# Redesigning a minibinder for a PIN domain-containing protein, one step at a time

The target is a PIN domain-containing protein from Balneolaceae.

Target sequence: MNKPVIDACVAIKWFLPEEKHEEAGILLSSYNSLIAPDLFFIEFDAIVTKKVRQRLVEQNDADTMVQEIRKLPFEVIPYSMISRLAFDLSSTLPITLYDACYLSVAIEFNQTVTTADMRFYRGIKQTPFAHFVETL

Starting binder, a minibinder of 65 residues: MEELTEEEREELEELVEEEFEEAKENGEEFDAREVIEKAKSEFDNPYGRTYLTLLVLRYYRRLQS

This is the structural model for those sequences.
């Protein structure tokens, strides 16, 4: 496996001292490049804005997080490239369309999603696609 | 979707079914990654992982009904 598909919850752990922060940092340092659907940036920003509204993250730190995530070596896959697969995965498997976007990227590039979302992981674990997804 | 002959389509469907039955006989879980990569390696015409995955999903739906 040459580049992990990263979900937004894993990426948040690179910036904040949350559970598995150290493991997320090791993942980041292990690869020269990362891959994600373009949805990733929407989800990352959404998590950051929510943490600001909850007063868990200061605005200046939030601004830094949003800027720094975009400097990382992501190969970004447009939704238009994966939309049919994502739709069929979500309509067939017990996962959201958003989860299906990450899974679609993993399938198309023969990579693995590294996720911190246990609902996604548990939803996929009982399906023929379990080997495309691992937990942090 | 890419154009597949009817014969190519039937061969892929048979492959997917055979892999499901083999996993069942061996008491193993079906592994979509393995089936997709096997199908890609066995055919000259690249069918794309999207199409192969749609076949796996179609078969999976039938098993859930």
């Amino acid at each position: 496996m040459n580049k992990p598909v990263i979900d937004a919850c894993v990426a948040i752990k690179w910036f904040l001292p949350e559970e598995k922060h150290e493991e997320a940092g090791i993942l980041l340092s292990s690869y020269n490049s990362l891959i994600a659907p373009d949805l990733f940036f929407i989800e990352f920003d959404a998590i950051v804005t929510k943490k600001v509204r909850q007063r868990l993250v200061e605005q200046n730190d939030a601004d830094t997080m949003v800027q720094e995530i975009r400097k990382l070596p992501f190969e970004v896959i447009p939704y238009s490239m994966i939309s049919r697969l994502a739709f069929d995965l979500s309509s067939t498997l017990p996962i959201t369309l958003y989860d299906a976007c990450y899974l679609s990227v993993a399938i198309e590039f023969n990579q693995t999603v590294t996720t911190a979302d246990m609902r996604f992981y548990r939803g996929i674990k009982q399906t023929p696609f379990a080997h495309f997804v691992e937990t942090l | 979707m890419e154009e597949l002959t009817e014969e190519e389509r039937e061969e892929l469907e048979e492959l997917v079914e055979e892999e499901f039955e083999e996993a069942k006989e061996n008491g193993e879980e079906f592994d979509a990654r393995e089936v997709i990569e096997k199908a890609k390696s066995e055919f000259d015409n690249p069918y794309g992982r999207t199409y192969l995955t749609l076949l796996v999903l179609r078969y999976y739906r039938r098993l859930q009904s």

Every structure and every effect on binding described here is a computed prediction; nothing was measured.

## Step 1: L54M and L57F

Two changes in the binder's helix 3, L54M and L57F, are made together, and they are expected to reduce affinity sharply. In the starting design, Leu57 lies against the target's Asp88, Leu89, Thr92, Leu93 and Phe129, while Leu54 rests on Arg84 and Asp88. With both changes, the model no longer places either side chain reliably, so there are no new contacts to compare. The larger Phe57 may not fit where Leu57 did, but the pair was tested together and the blame cannot be divided. The starting design remains the running best.

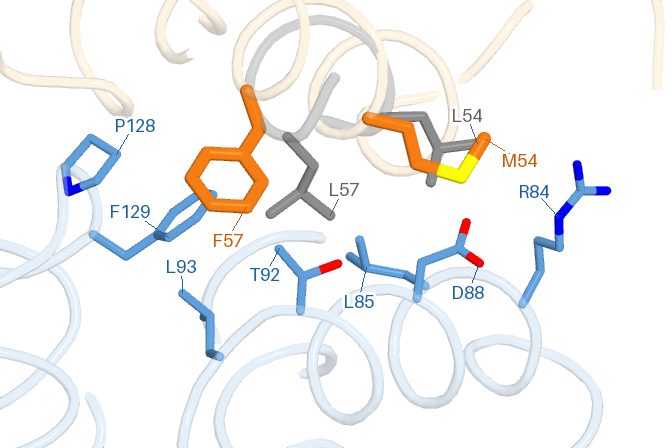
Close-up of L57F and L54M, with the old side chains in gray, the new ones in orange and target residues including Arg84, Asp88, Leu93 and Phe129 in blue. Dashes in these pictures mark polar contacts in a single prediction; only those that persist from model to model count as bonds in the text.

## Step 2: D31N

The change D31N, in a binder loop, leaves predicted affinity about where it was. Asp31 hydrogen-bonds to the target's His131 and packs against it, and Asn31 does both as well. Elsewhere, the binder's Tyr60 gains contact with Thr92. Asn and Asp are close in size and both polar, so the negative charge probably matters little here. The change is not carried forward.

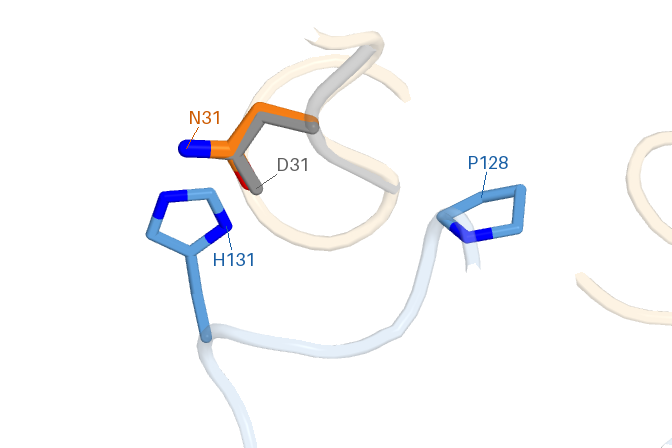
Close-up of D31N beside the target's Pro128 and His131.

## Step 3: L57Y

Here L57Y is tried alone on the starting design, and predicted affinity falls a long way. Leu57 is the helix 3 residue that touches Asp88, Leu89, Thr92, Leu93 and Phe129 of the target. The model gives no trustworthy placement for Tyr57, so its contacts cannot be read. A plausible reason is that tyrosine brings a bulky ring and a polar hydroxyl to a spot where a compact, nonpolar side chain sat well. Leu57 stays.

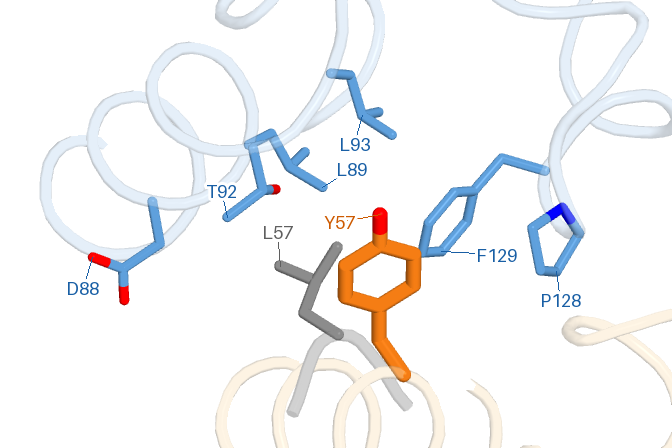
Close-up of L57Y with the target's Asp88, Leu89, Thr92, Leu93, Pro128 and Phe129.

## Step 4: Y60F

With Y60F, near the end of helix 3, the modelled interface neither improves nor deteriorates noticeably. Tyr60 packs on the target's Leu93 and Pro128; Phe60 keeps both and adds Thr127. Nearby, the binder's Arg49 picks up packing on Asn110 but loses a hydrogen bond to the backbone of Glu108. Since only the hydroxyl is removed, the aromatic ring appears to do most of this residue's work. The running best keeps Tyr60.

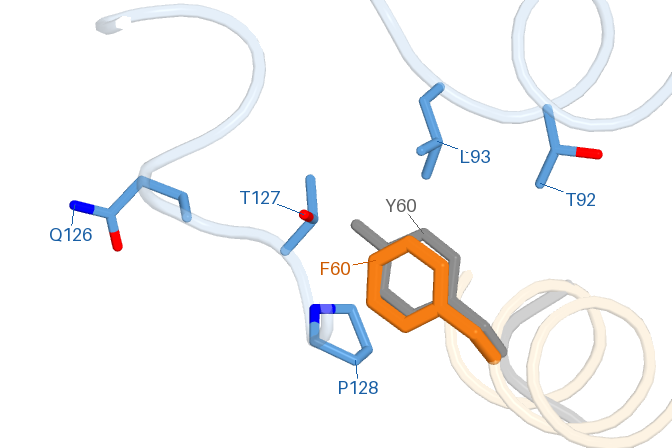
Close-up of Y60F near the target's Thr92, Leu93, Gln126, Thr127 and Pro128.

## Step 5: R33E

Swapping a positive side chain for a negative one in helix 2, R33E is expected to reduce affinity. Arg33 is richly connected: it hydrogen-bonds to the target's Asn110 and Thr112 and to the backbone of Gln111 and His131, and it packs on Phe132. Glu33 has no dependable modelled position, so none of these contacts can be counted on. Glutamate is shorter and oppositely charged, which probably makes it a poor substitute in this network. Arg33 is retained.

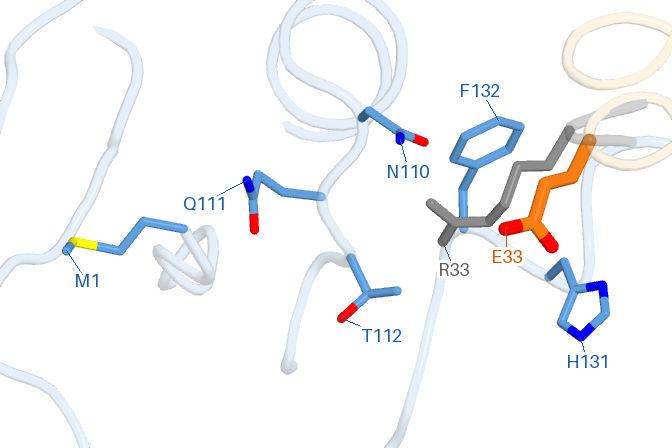
Close-up of R33E among the target's Asn110, Gln111, Thr112, His131 and Phe132.

## Step 6: V56I

The modelled interface improves with V56I, in the middle of helix 3. Both Val56 and Ile56 pack on the target's Phe129, so the list of contacts is unchanged. Isoleucine is slightly larger and just as nonpolar, and may cover more of that aromatic ring. V56I is carried forward, and the running best is now the starting design with Ile56.

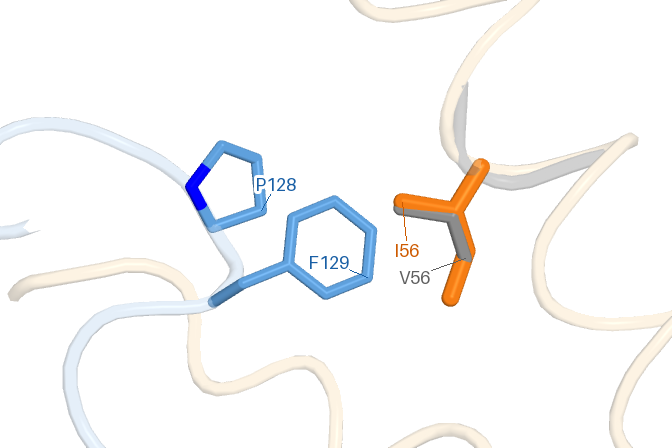
Close-up of V56I against the target's Pro128 and Phe129.

## Step 7: E29M and D31N

Two loop changes, E29M and D31N, join the running best, and predicted affinity rises. Glu29 has no steady contact with the target, whereas Met29 packs on Gln126, Thr127 and Pro128. Residue 31 lies on His131 before and after. D31N alone made little difference in the starting design, which points towards Met29 and its new nonpolar contact, although E29M was never tested by itself. Both changes are carried forward.

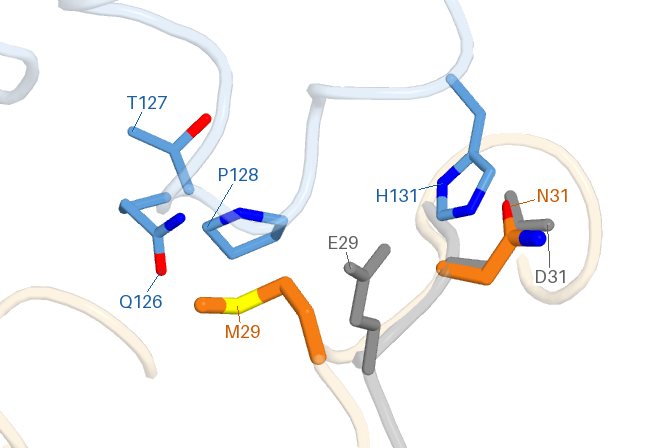
Close-up of E29M and D31N with the target's Gln126, Thr127, Pro128 and His131.

## Step 8: F30V, T50V and L54K

Three changes arrive together, F30V in the loop and T50V and L54K in helix 3, and the trio is expected to enhance affinity. Val30 still packs on the target's Pro128, as Phe30 did. Thr50 made hydrogen bonds to Glu108 through both its backbone and its side chain; Val50 only packs on that residue. Leu54 packed on Arg84 and Asp88, while Lys54 sits near Arg84, a residue of like charge.

Around them, Asn31 gains a hydrogen bond to His131, and Arg49 gains one to the backbone of Ile107 as well as packing on Asn110. Contacts from Phe20 to Pro128, Met29 to Gln126 and Arg49 to Glu108 disappear. This mixed tally doesn't explain the gain, nor does it show which change is responsible. All three are carried forward.

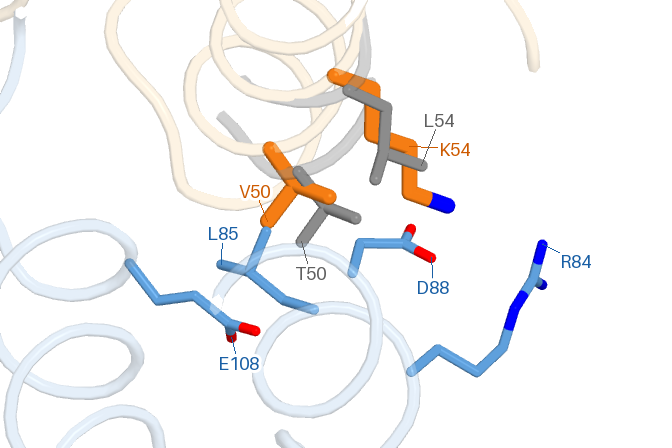
Close-up of T50V and L54K with the target's Arg84, Leu85, Asp88 and Glu108.

## Step 9: E11Q and T53A

E11Q in helix 1 and T53A in helix 3 together leave predicted affinity essentially level. Residue 11 has no steady target contact in either form. Thr53 packs on the target's Leu85, Ile107 and Phe129, and the smaller Ala53 keeps all but Leu85. Among the binder's other residues, Pro46 gains Glu108 and Lys54 gains Leu85, while Arg49 loses its packing on Ile107 and Arg61 its packing on Thr92. These small shifts may offset one another. Neither change is kept.

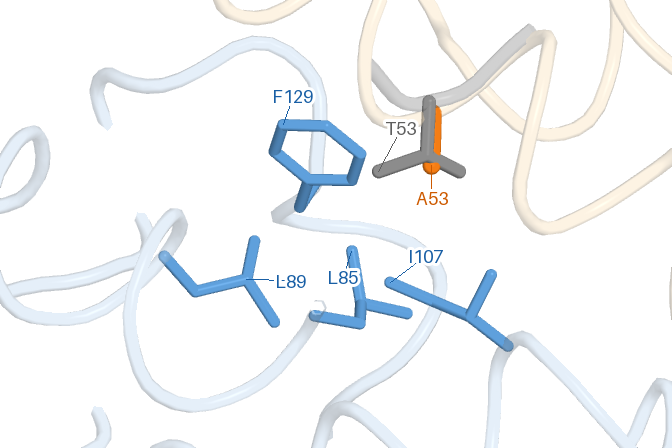
Close-up of T53A near the target's Leu85, Leu89, Ile107 and Phe129.

## Step 10: R61Y

Predicted affinity falls with R61Y, near the end of helix 3. Arg61 both hydrogen-bonds to the target's Thr92 and packs on it; Tyr61 only packs. The neighbouring Tyr60 also lets go of Thr92. The lost hydrogen bond is a likely part of the cost, suggesting that an aromatic ring does not make up for arginine here. The running best keeps Arg61.

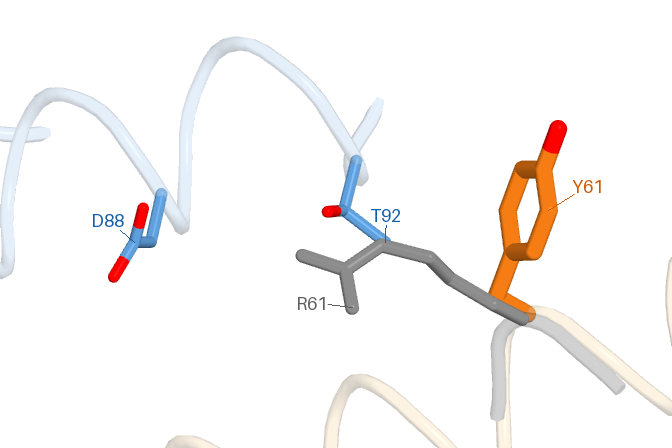
Close-up of R61Y beside the target's Asp88 and Thr92.

## Step 11: F43M and Y60W

The modelled interface deteriorates when F43M, in a loop, is combined with Y60W, in helix 3. Residue 43 has no steady contact with the target before or after. Trp60 packs on Thr92, Leu93, Thr127 and Pro128, exactly the set that Tyr60 touches. The contacts therefore leave the decline unexplained, and the two changes cannot be separated. Both are dropped.

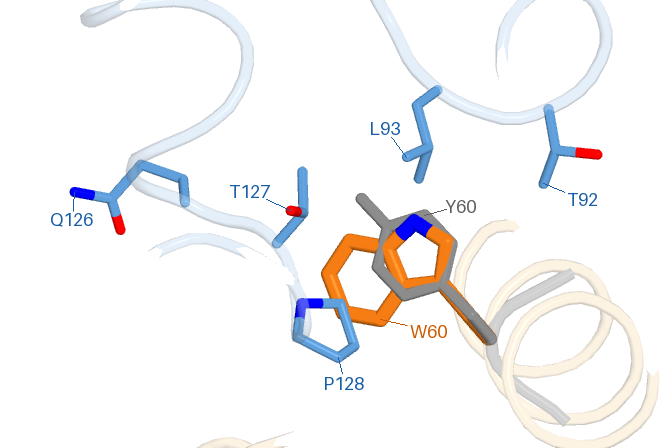
Close-up of Y60W with the target's Thr92, Leu93, Gln126, Thr127 and Pro128.

## Step 12: R33Y, V50I and I56M

This combination, R33Y in helix 2 with V50I and I56M in helix 3, is expected to reduce affinity. Tyr33 keeps the packing on the target's Phe132 but none of Arg33's hydrogen bonds. Ile50 packs on Glu108 just as Val50 does. Met56 has only a faint touch on Phe129 and loses Pro128, both of which Ile56 packs against. Arg49 also loses Ile107 and Asn110, and Tyr60 loses Thr92. The missing hydrogen bonds at position 33 probably contribute, but no single change can be held responsible. None is carried forward.

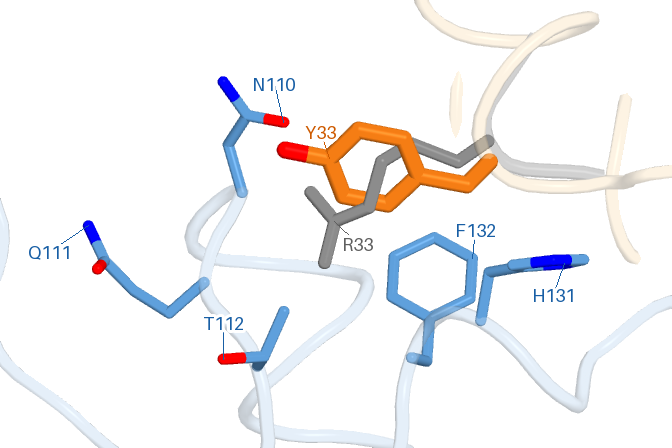
Close-up of R33Y with the target's Asn110, Gln111, Thr112, His131 and Phe132.

## Step 13: M29F and L57Y

M29F in the loop and L57Y in helix 3 together bring a large drop in predicted affinity. Phe29 has no steady target contact, whereas Met29 packs on Thr127 and Pro128. Tyr57 holds on to Thr92 and Leu93 but gives up Asp88, Leu89 and Phe129.

The changes spread further. Arg49 loses its hydrogen bonds to the backbone of Ile107 and Glu108 and its packing on Ile107, while Ile36 reaches Ile107, Glu37 reaches Asn110 and Lys40 hydrogen-bonds to the backbone of Glu108. L57Y was also strongly unfavorable alone in the starting design, so it is probably a large part of the problem; the share due to M29F is unknown. The running best is unchanged.

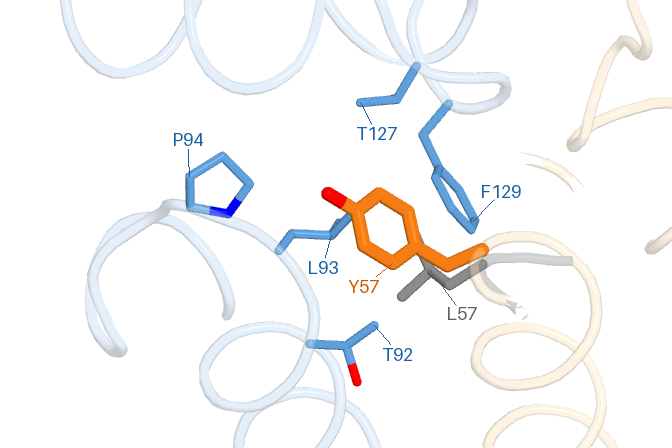
Close-up of L57Y, with the old binder laid onto the new pose, near the target's Thr92, Leu93, Pro94, Thr127 and Phe129.

## Step 14: Y60K

Replacing an aromatic side chain with a charged one, Y60K is expected to reduce affinity severely. Tyr60 packs on the target's Thr92, Leu93, Thr127 and Pro128. The model cannot settle on a position for Lys60, so no replacement contacts can be named. Lysine has no ring and carries a positive charge, probably a poor match for a patch that includes Leu93 and Pro128. Tyr60 remains.

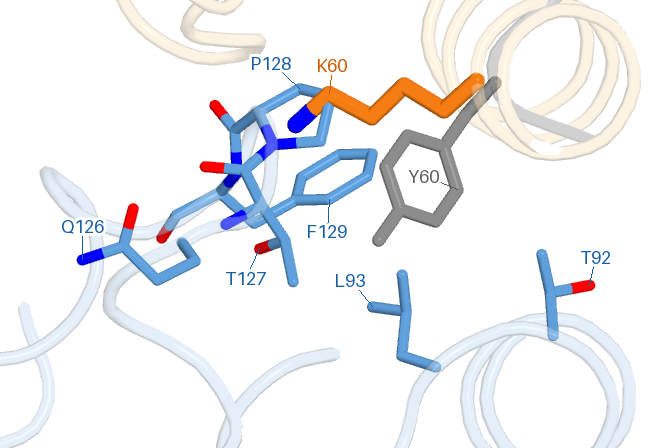
Close-up of Y60K, with the variant laid onto the earlier design's pose, near the target's Thr92, Leu93, Thr127, Pro128 and Phe129.

## Step 15: N31L, V50I and R61V

Predicted affinity falls steeply when N31L, V50I and R61V are introduced together. Leu31 still packs on the target's His131 but no longer hydrogen-bonds to it. Ile50 preserves the contact with Glu108. Val61 only grazes Thr92, where Arg61 both packs and hydrogen-bonds.

Met29 gains Gln126, but Val30 loses Pro128, Thr53 loses Ile107 and Tyr60 loses Thr92. Two polar side chains have become nonpolar, and the hydrogen bonds lost with them are a likely factor, though their separate shares are unknown. All three changes are set aside.

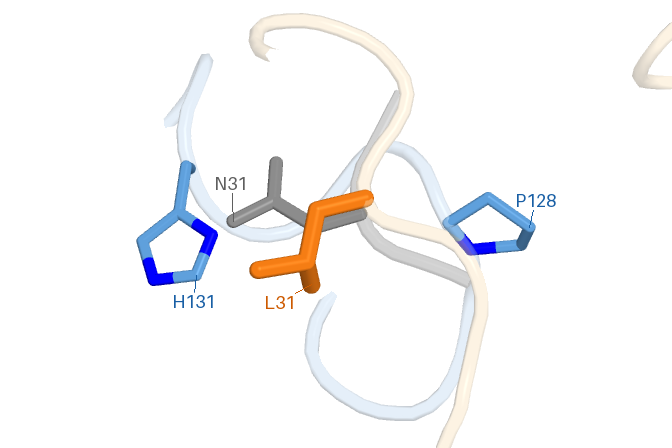
Close-up of N31L beside the target's Pro128 and His131.

## Step 16: N31Q, I36V and K54R

The trio N31Q, I36V and K54R makes the modelled interface deteriorate. Gln31 trades the hydrogen bond to the target's His131 for one to the backbone of Thr127, and packs on Pro128 as well as His131. At position 36, in helix 2, isoleucine's marginal touch on Phe132 vanishes with valine. Arg54 packs on Arg84, despite the like charge, and forms a salt bridge with Asp88.

Meanwhile, Val30 and Ala32 lose their packing on Pro128, and Arg33 loses its hydrogen bond to Asn110. The new contacts evidently do not compensate in the prediction, perhaps because the longer Gln31 disturbs the loop. The running best stands.

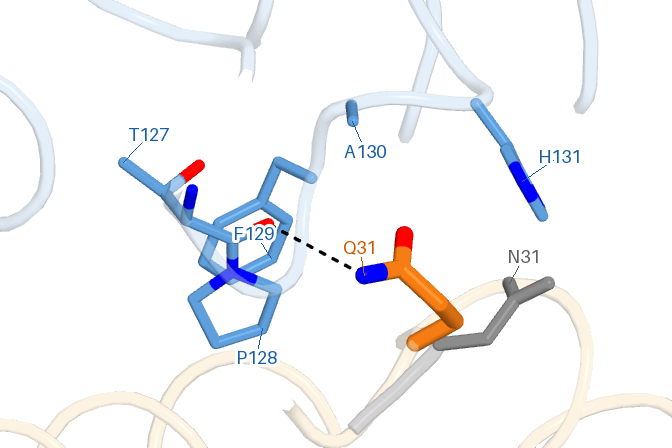
Close-up of N31Q with the target's Thr127, Pro128, Phe129, Ala130 and His131.

## Step 17: E25R

E25R, in helix 1, has next to no effect on predicted affinity. Neither Glu25 nor Arg25 makes a steady contact with the target. Even a full reversal of charge seems to matter little at this distance from the interface. The change is not carried forward.

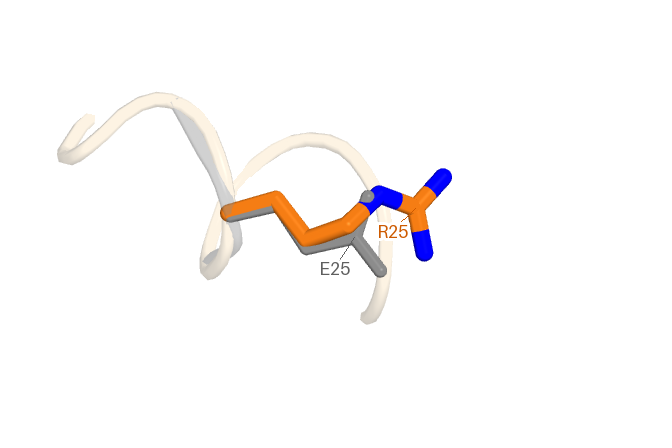
Close-up of E25R, with no target residue close enough to be drawn.

## Step 18: T53H, K54F and I56L

Three helix 3 changes, T53H, K54F and I56L, are expected to reduce affinity as a group. His53 keeps the target's Leu85 and Ile107 but loses Phe129. Phe54 finds no steady contact. Leu56 merely brushes Phe129 and loses Pro128.

Arg49 also loses its hydrogen bond to the backbone of Ile107 and its packing on Ile107 and Asn110. In return, Phe20 packs on Pro128 and Glu37 hydrogen-bonds to Asn110. Weaker coverage of Phe129 from both positions 53 and 56 may explain part of the decline. The running best keeps Thr53, Lys54 and Ile56.

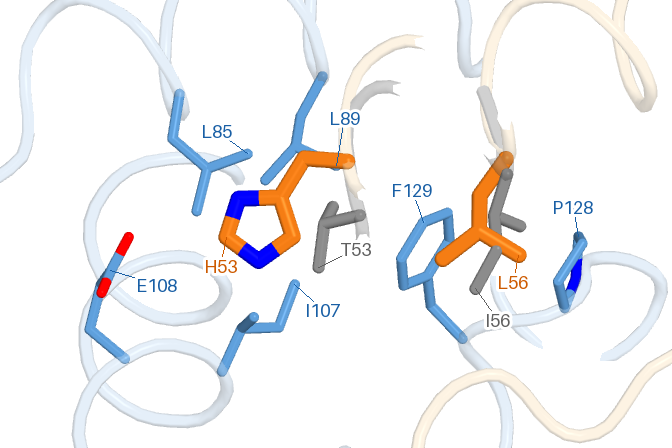
Close-up of T53H and I56L with the target's Leu85, Ile107, Glu108, Pro128 and Phe129.

## Step 19: R33M, I56F and Y60V

With R33M in helix 2 and I56F and Y60V in helix 3, predicted affinity falls drastically. Met33 packs on the target's His131 and Phe132 but makes none of Arg33's hydrogen bonds. Phe56 stays on Phe129 and loses Pro128. Val60 touches Thr92 and Pro128 but not Leu93 or Thr127.

Val30 also loses Pro128 and Thr53 loses Ile107, while Gln64 gains a hydrogen bond to the backbone of Thr92. Losing arginine's polar contacts and tyrosine's ring at once is a likely cause, though the three effects cannot be untangled. None of the changes is adopted.

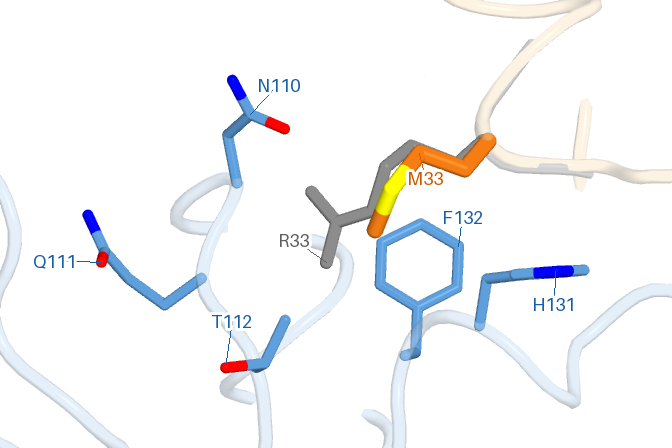
Close-up of R33M with the target's Asn110, Gln111, Thr112, His131 and Phe132.

## The overall best

The best design is the one reached in step 8, carrying E29M, F30V, D31N, T50V, L54K and V56I. Its predicted affinity is far better than that of the starting design, and its interface is modelled with confidence.

Final binder sequence: MEELTEEEREELEELVEEEFEEAKENGEMVNAREVIEKAKSEFDNPYGRVYLTKLILRYYRRLQS

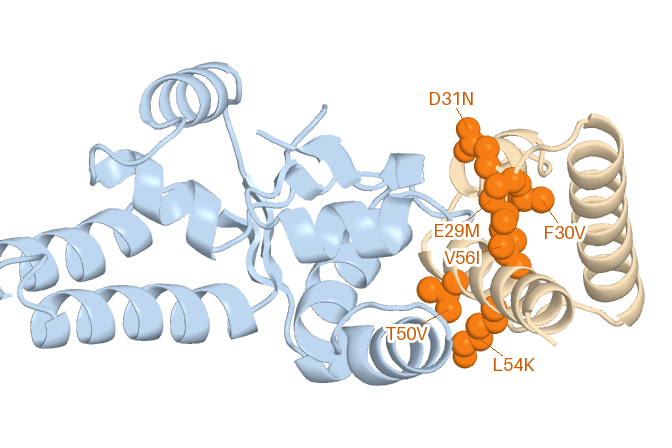
The whole final complex, with the target in pale blue, the binder in pale orange and the side chains that differ from the start as orange spheres.

## What this target wants from a binder

The predictions favor leucine at position 57, set among Asp88, Leu89, Thr92, Leu93 and Phe129. Tyrosine is strongly unfavorable there on its own, and phenylalanine fares badly alongside L54M. At position 56, isoleucine improves on valine; methionine, leucine and phenylalanine all appear in combinations that decline, so the case against each is less certain.

Position 60 favors an aromatic ring against Leu93 and Pro128. Tyrosine and phenylalanine score alike in the starting design, and lysine does very poorly. Tryptophan and valine occur only in losing combinations.

Two arginines are worth keeping. Arg33 links to Asn110, Gln111, Thr112 and His131, and glutamate is a poor replacement; tyrosine and methionine also lose its hydrogen bonds, though other changes came with them. Arg61 serves Thr92 better than tyrosine does, and probably better than valine. Arg49, never varied, reaches the backbone of Ile107 and Glu108.

In the loop, a nonpolar methionine at 29 and a small polar residue at 31, asparagine or aspartate, suit Thr127, Pro128 and His131. Val30, Val50 and Lys54 entered together, so their individual value is open. At 53, alanine appears tolerated.

What the predictions advise against is bulk or polarity at 57, charge at 60 and the loss of arginine at 33 or 61. Changes far from the target, as at position 25, offer little.